# Reading a nanobody interface with a RelE/ParE family toxin

The target is a type II toxin-antitoxin system RelE/ParE family toxin from Verrucomicrobiota, possibly a single domain of it: MFTMHSARKEQRELVRQLVYTVITRDMSTFNPDRFKSWIKETDARFRKVSLMLRFEIRDRVVYFRVKEIRSGRVVYEFETSTRVPFDDRDVIMSVEEGTPSLR

The starting binder is this nanobody: QVQLVESGGGSVQAGGSLRLSCAASGTTVSSKAMGWFRQAPGKEREGVAALIAELDVAYYADSVKGRFTVSLDNAKNTVYLQMNSLKPEDTALYYCAATDSSSIFFSRPKSYDYWGQGTQVTVSA

Modelled complex:
């Protein structure tokens, strides 16, 4: 049985990794399919620690929100430092059975 | 009331170093996103570095990576910007900024709620 402190440490490390990637990665190298796959994989990791990842795209800048699953509280919000070569409509993701929307 | 006071600016020759300080009151620097911005005459304010101490994450603009380091001193409630290998292009008014919120957009001035008055850095050839 892990403690509350241990779960928080894992949550912090995943958020740290996402933030580091978002601020250092050249987002122009994505295409819609690779972006959706990366989002899906990243969200799956967050869900294992009771967090979820949401995003939206405005003016080719990706805005991320990390939320607590239980409360819906936004823990962190970030934007990318570079732009993707597509817009929000190109990366609409469907809700899977039993999985909350990534939006 | 959050107040941010920058200091440590001045004139230096190219290749020199300066250390800027941002002393905070009315907030705790280790629980906030803290950023450094700069504005040269006739240019828009640009993000230089940012720190989220809680996550142990630091952001640097490409133009300063490897030369500038952001850090903090919890005891003094102060954030620092160590600037090494300075270039004339680094000449600008440097601002410290902070935000209360979980909305942290490292390079965006609009993301920061509190601003210092700025400290001038001048690098001569």
């Amino acid at each position: 049985m892990f403690t509350m402190h241990s779960a928080r440490k894992e949550q912090r490390e995943l958020v740290r990794q996402l933030v580091y990637t978002v601020i250092t990665r050249d987002m122009s190298t994505f295409n819609p399919d690779r972006f959706k796959s990366w989002i899906k994989e990243t969200d799956a990791r967050f869900r294992k620690v009771s967090l979820m990842l949401r995003f939206e795209i405005r003016d080719r800048v990706v805005y991320f929100r990390v939320k607590e699953i239980r409360s819906g509280r936004v823990v962190y919000e970030f934007e990318t430092s570079t732009r993707v070569p597509f817009d929000d409509r190109d990366v609409i993701m469907s809700v899977e059975e039993g999985t909350p929307s990534l939006r | 009331q959050v107040q941010l006071v920058e200091s440590g600016g001045g004139s230096v020759q190219a290749g020199g170093s300066l250390r800027l300080s941002c002393a905070a009151s009315g907030t705790t620097v280790s629980s906030k996103a803290m950023g450094w911005f700069r504005q040269a005459p006739g240019k828009e304010r640009e993000g230089v570095a940012a720190l989220i101490a809680e996550l142990d994450v630091a952001y640097y603009a490409d133009s300063v990576k490897g030369r500038f380091t952001v850090s903090l001193d919890n005891a003094k409630n102060t954030v620092y910007l160590q600037m090494n290998s300075l270039k004339p292009e680094d000449t600008a008014l440097y601002y410290c900024a902070a935000t209360d919120s979980s909305s942290i957009f490292f390079s965006r001035p609009k993301s920061y709620d509190y601003w210092g008055q700025g400290t001038q850095v001048t690098v001569s050839a």

The site joins a target helix carrying Arg16, Val19 and Ile23 to a strand running through Tyr76, Glu77, Phe78 and Glu79. The binder's CDR2 loop lies mainly against the helix, while CDR3 pairs with the strand. Numbering is sequential along each chain, not by an antibody scheme.

All structures and outcomes here are computed, with a model's interface score standing in for an experiment. Replacements are always in the binder, and each mutant is built on and compared with the working design, the best so far.

## Mutant 1

Leucine 55 to methionine comes with phenylalanine 106 to leucine. Leu55 rests on target Val15 and Tyr76, and Phe106 on Val19 and Ile23. The mutant is a poorer predicted binder. The model cannot place it reliably, so neither replacement can be singled out.

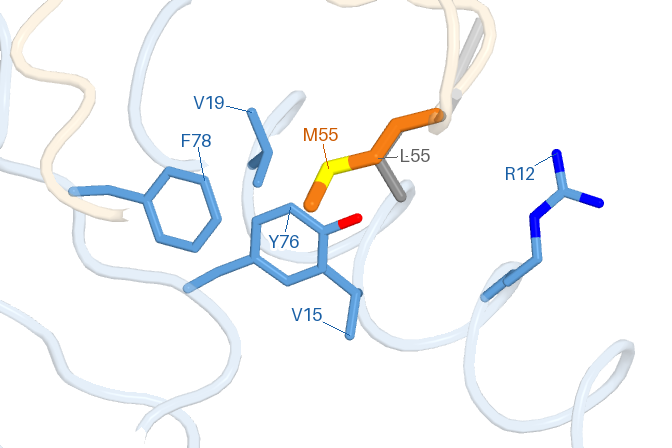
Leucine 55 to methionine, overlaid on the earlier pose near Val15 and Tyr76, with the old side chain gray, the new one orange and target residues blue. Dashes in these pictures mark polar contacts in a single prediction; only those that persist from model to model count as bonds in the text.

## Mutant 2

Here the replacements are phenylalanine 105 to proline and arginine 108 to leucine. Phe105 lies against target Tyr63 and Glu77 through Glu79, while Arg108 forms a salt bridge with Glu79. The modelled interface deteriorates, leaving no dependable pose. Losing both a broad ring and a charge pair is a plausible cause.

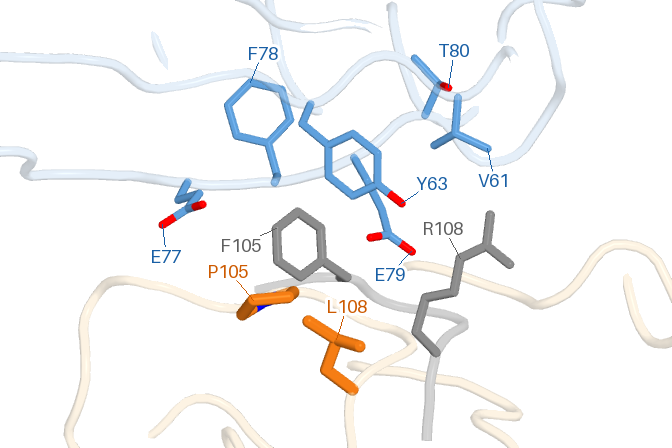
Phenylalanine 105 to proline and arginine 108 to leucine, near target Tyr63 and Glu79.

## Mutant 3

This combines valine 57 to leucine, alanine 58 to proline and isoleucine 104 to alanine. Val57 touches target Arg16 and Val19, Ala58 grazes Ile23, and Ile104 leans on Tyr76 while pairing backbones with Glu77. By the model, binding is less likely. No clear pose emerges to explain why.

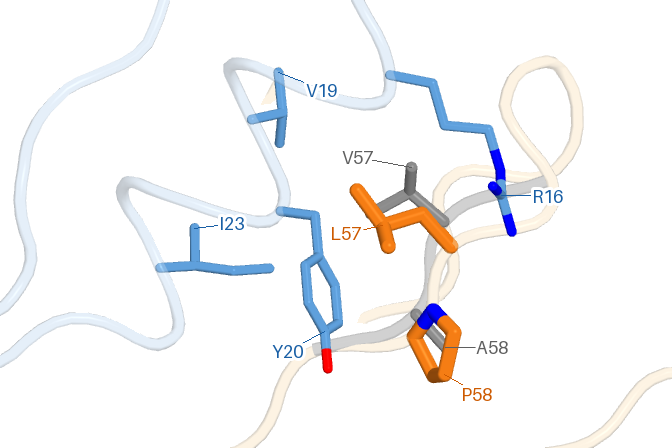
Valine 57 to leucine and alanine 58 to proline, beside target Arg16, Val19 and Ile23.

## Mutant 4

Isoleucine 52 to valine accompanies serine 102 to threonine. Ile52 has no consistent partner, and Ser102 shares a backbone hydrogen bond with target Glu77. The score is essentially unchanged, and the working design stays. Thr102 keeps that bond, which needs no particular side chain, and touches target Val75 without evident benefit.

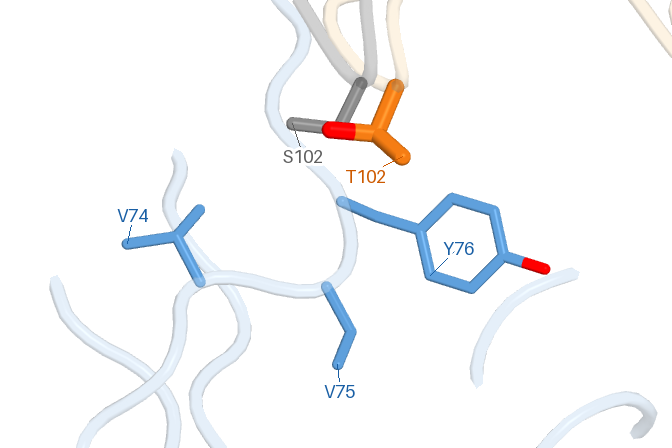
Serine 102 to threonine, beside target Val75 and Tyr76.

## Mutant 5

Leucine 55 to phenylalanine is paired with phenylalanine 106 to valine. The old residues contact target Val15 and Tyr76, and Val19 and Ile23, respectively. The modelled interface improves, and this becomes the working design.

Phe55 keeps leucine's partners and adds target Arg16 and Val19. Val106 retains only Ile23, which binder Val57 now reaches too. The ring at 55 may cover helix surface that position 106 vacates, though the replacements are not tested separately.

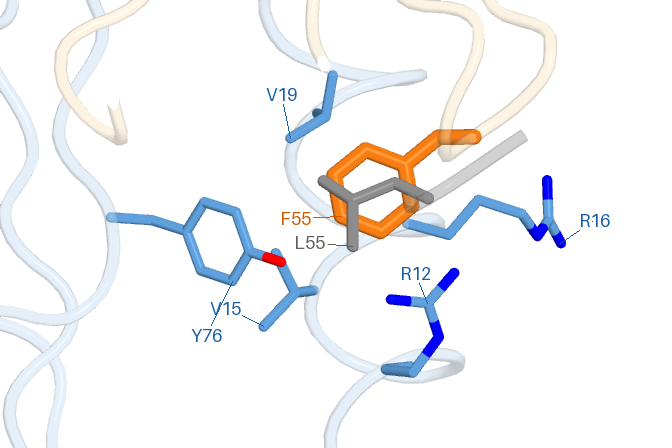
Leucine 55 to phenylalanine, among target Val15, Arg16, Val19 and Tyr76.

## Mutant 6

Next come phenylalanine 55 to isoleucine and valine 57 to leucine. Phe55 spans the target helix and Tyr76, while Val57 meets Val19, Tyr20 and Ile23. The mutant is inferior by the score. Ile55 loses target Val15, Leu57 adds Arg16, and the pose shifts. Binder Ser102 and Ile104 both lose their backbone bonds to Glu77, suggesting that repacking the helix disturbs the strand pairing.

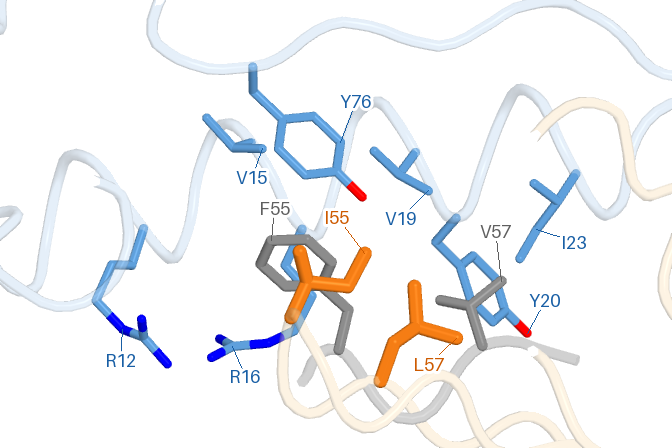
Phenylalanine 55 to isoleucine and valine 57 to leucine, along target Arg16, Val19 and Ile23.

## Mutant 7

Tyrosine 59 to histidine joins isoleucine 104 to threonine. Tyr59 touches target Ile23 and Ser81, and Ile104 pairs with Glu77. The result is a poorer predicted binder. His59 keeps its partners and bonds to the target Thr80 backbone, but Thr104 only brushes the strand. Binder residues 102 through 104 lose their bonds to Glu77, which probably outweighs new ones from Ser107 to Glu79.

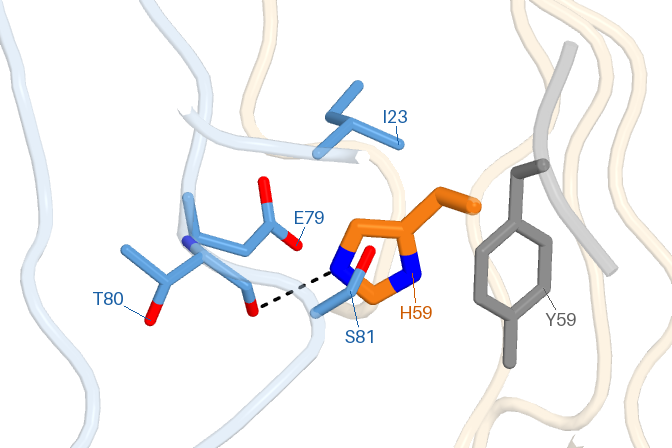
Tyrosine 59 to histidine, near target Ile23, Thr80 and Ser81.

## Mutant 8

The replacements are serine 31 to lysine, in CDR1, and alanine 58 to proline. Ser31 has no lasting target contact, and Ala58 just brushes target Ile23 and Thr24. This mutant is superior by the score and becomes the working design. Its contacts at both positions are unchanged and offer no explanation. Proline might stiffen CDR2, but it also appears in mutant 3, so it guarantees nothing.

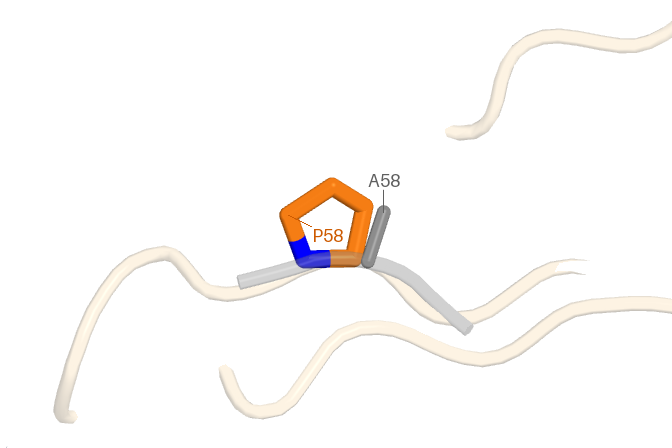
Alanine 58 to proline, with no target residue close enough to draw.

## Mutant 9

Aspartate 56 to glycine comes with isoleucine 104 to alanine. Asp56 now has no regular partner, while Ile104 bonds to the target Glu77 backbone. Binding is far less likely, by the model, and no reliable pose results. Alanine can make the same backbone bond, so the old contacts do not explain the drop.

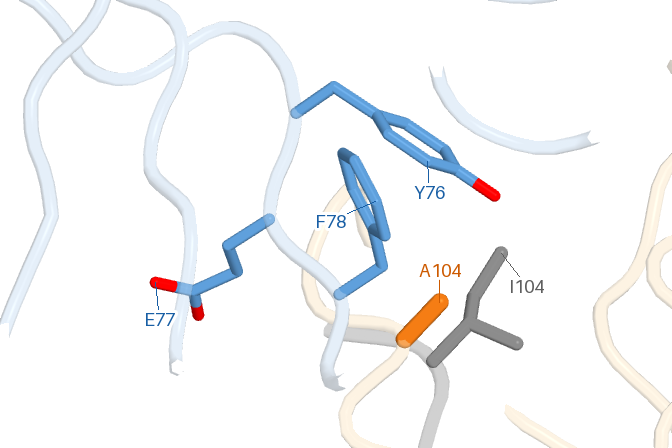
Isoleucine 104 to alanine, beside target Tyr76, Glu77 and Phe78.

## Mutant 10

Aspartate 56 to glycine and isoleucine 104 to alanine return, now with lysine 32 to arginine. Lys32 lightly touches target Tyr76, Asp56 has no steady partner, and Ile104 pairs with Glu77. This is a far better predicted binder and the new working design.

The pose shifts, with Ala104 keeping the Glu77 bond. Binder Phe55 trades target Val15 for Tyr20 and Ile23, and binder Tyr59 bonds to the Glu79 backbone. Only Arg32 separates this from mutant 9, so it makes the difference in this background. It holds no steady target contact, however, so its effect is presumably indirect.

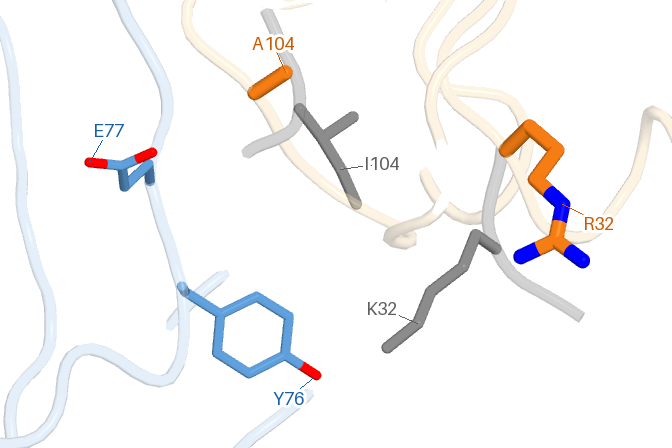
Isoleucine 104 to alanine and lysine 32 to arginine, with target Tyr76 and Glu77.

## Mutant 11

Glutamate 54 to methionine accompanies phenylalanine 55 to valine. Glu54 now forms a salt bridge with target Arg16, and Phe55 covers Arg16, Val19, Tyr20, Ile23 and Tyr76. The modelled interface deteriorates sharply. Met54 touches Val15, Arg16 and Tyr76 but has no charge to pair, while Val55 reaches only Arg16 and Val19. Either loss could contribute.

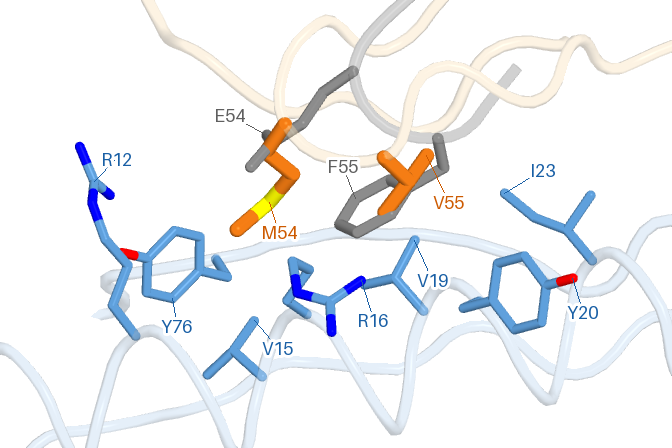
Glutamate 54 to methionine and phenylalanine 55 to valine, near target Arg16, Val19 and Tyr76.

## Mutant 12

This pairs glutamate 54 to asparagine with valine 57 to aspartate. Glu54 holds target Arg16, and Val57 sits on Ile23. The mutant is far inferior by the score, with no trustworthy pose. Removing a salt bridge and putting a charge beside hydrophobic Ile23 are both likely costs.

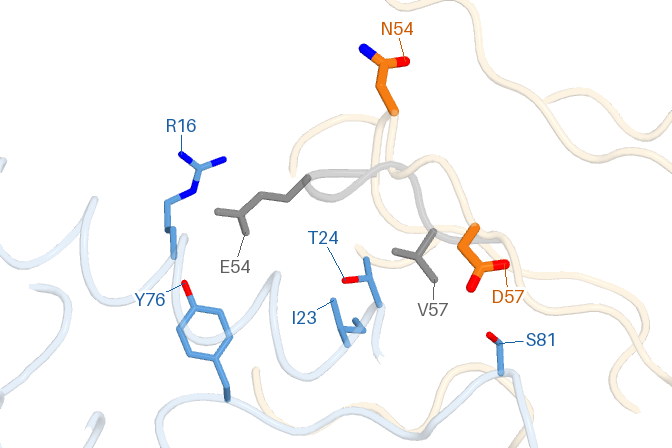
Glutamate 54 to asparagine and valine 57 to aspartate, overlaid on the earlier pose near target Arg16 and Ile23.

## Mutant 13

Tyrosine 59 to methionine, alanine 104 to glycine and phenylalanine 105 to isoleucine come together. Tyr59 bonds to the target Glu79 backbone, Ala104 pairs with Glu77, and Phe105 covers Tyr63 through Arg65, Glu77 and Phe78. The model finds binding much less likely and settles on no pose. Losing two aromatic rings while making CDR3 more flexible could account for that.

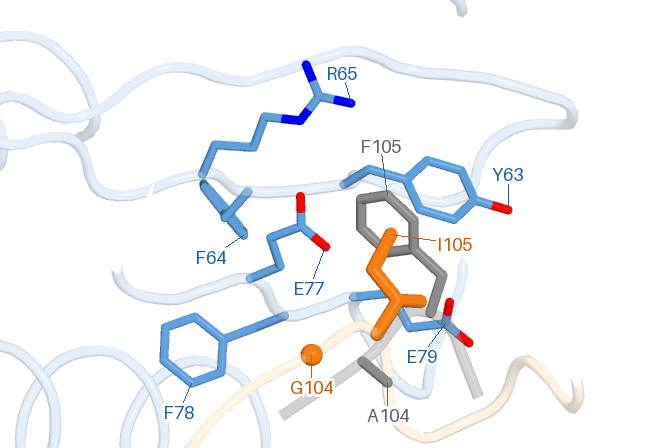
Alanine 104 to glycine and phenylalanine 105 to isoleucine, near target Tyr63, Glu77 and Phe78.

## Mutant 14

Glutamate 54 to aspartate joins phenylalanine 105 to tryptophan. Glu54 pairs with target Arg16, and Phe105 spans the strands carrying Tyr63 and Phe78. The mutant is a much poorer predicted binder. Asp54 loses the salt bridge and only grazes Tyr76, suggesting that it is too short despite its charge. Trp105 keeps most of the old contacts but loses Phe64, so it may share responsibility.

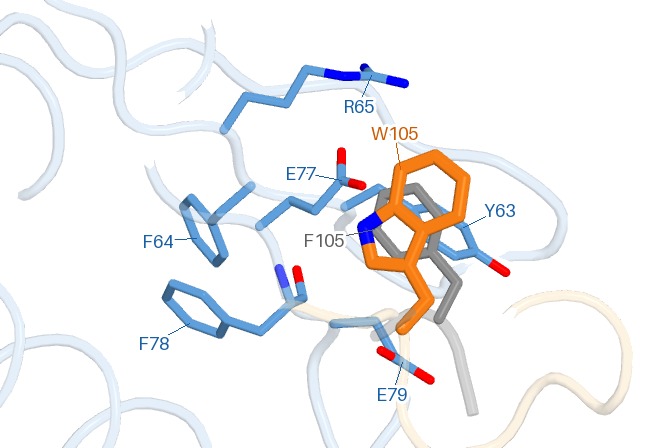
Phenylalanine 105 to tryptophan, against target Tyr63, Arg65 and Phe78.

## Mutant 15

Phenylalanine 55 to leucine is combined with phenylalanine 105 to tryptophan. The old rings cover the target's helix and strands, respectively. The modelled interface deteriorates. Trp105 adds target Leu102 and hydrogen bonds to the Phe64 and Phe78 backbones, but Leu55 keeps only Arg16. The lost helix coverage may outweigh those gains.

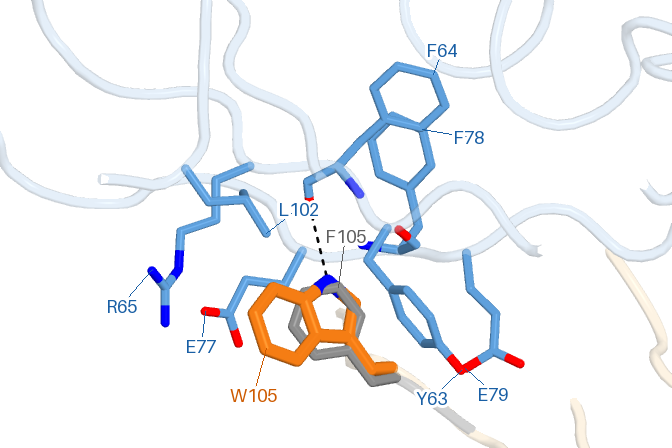
Phenylalanine 105 to tryptophan, near target Phe64, Phe78 and Leu102.

## Mutant 16

Serine 102 to glycine comes with valine 106 to alanine. Ser102 skims target Tyr76, while Val106 rests on Glu79 and bonds to it through the backbone. The mutant is far inferior by the score, and its placement is uncertain. Both replacements lower the preference for an extended backbone, which may loosen CDR3 along the strand.

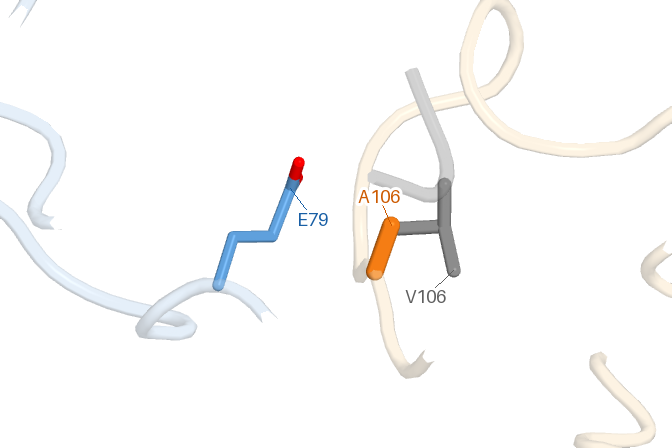
Valine 106 to alanine, beside target Glu79.

## What the predictions favor

The best design overall is mutant 10, which carries forward the replacements from mutants 5 and 8. It is a far better predicted binder than the start, with a confidently modelled interface: QVQLVESGGGSVQAGGSLRLSCAASGTTVSKRAMGWFRQAPGKEREGVAALIAEFGVPYYADSVKGRFTVSLDNAKNTVYLQMNSLKPEDTALYYCAATDSSSAFVSRPKSYDYWGQGTQVTVSA

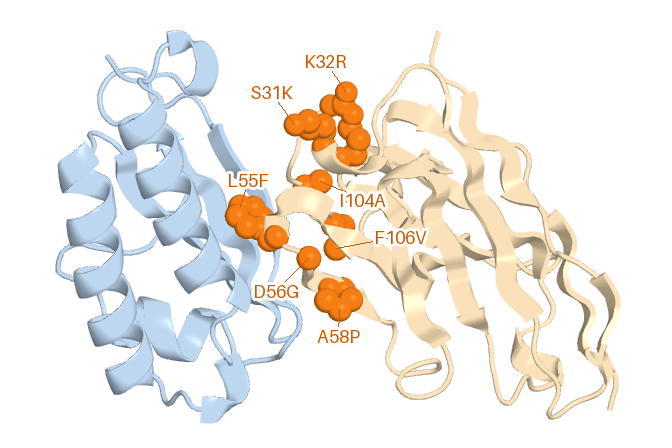
The final complex, with the target pale blue, the binder pale orange and side chains that differ from the start as orange spheres.

Against the target helix, the predictions favor a phenylalanine ring at binder position 55, a glutamate at 54 long enough to reach Arg16, and a compact hydrophobic valine at 57 on Ile23. Binder Tyr59 covers target Glu79 through Ser81, and framework Asp62 pairs with target Arg83.

Along the strand, they favor CDR3 hydrogen bonds from binder Ser103 and Ala104 to target Glu77, and from Val106 and Ser107 to Glu79, with Phe105 lying across Tyr63 and Phe78. Binder Gly56 and Ala104 succeed only alongside Arg32, so keep those together.

The predictions argue against shrinking the ring at 55, shortening or neutralizing Glu54, putting a charge at 57, replacing Phe105, or adding glycine at 102 or 104. Since these changes are all tested in combinations, each warning is an inference.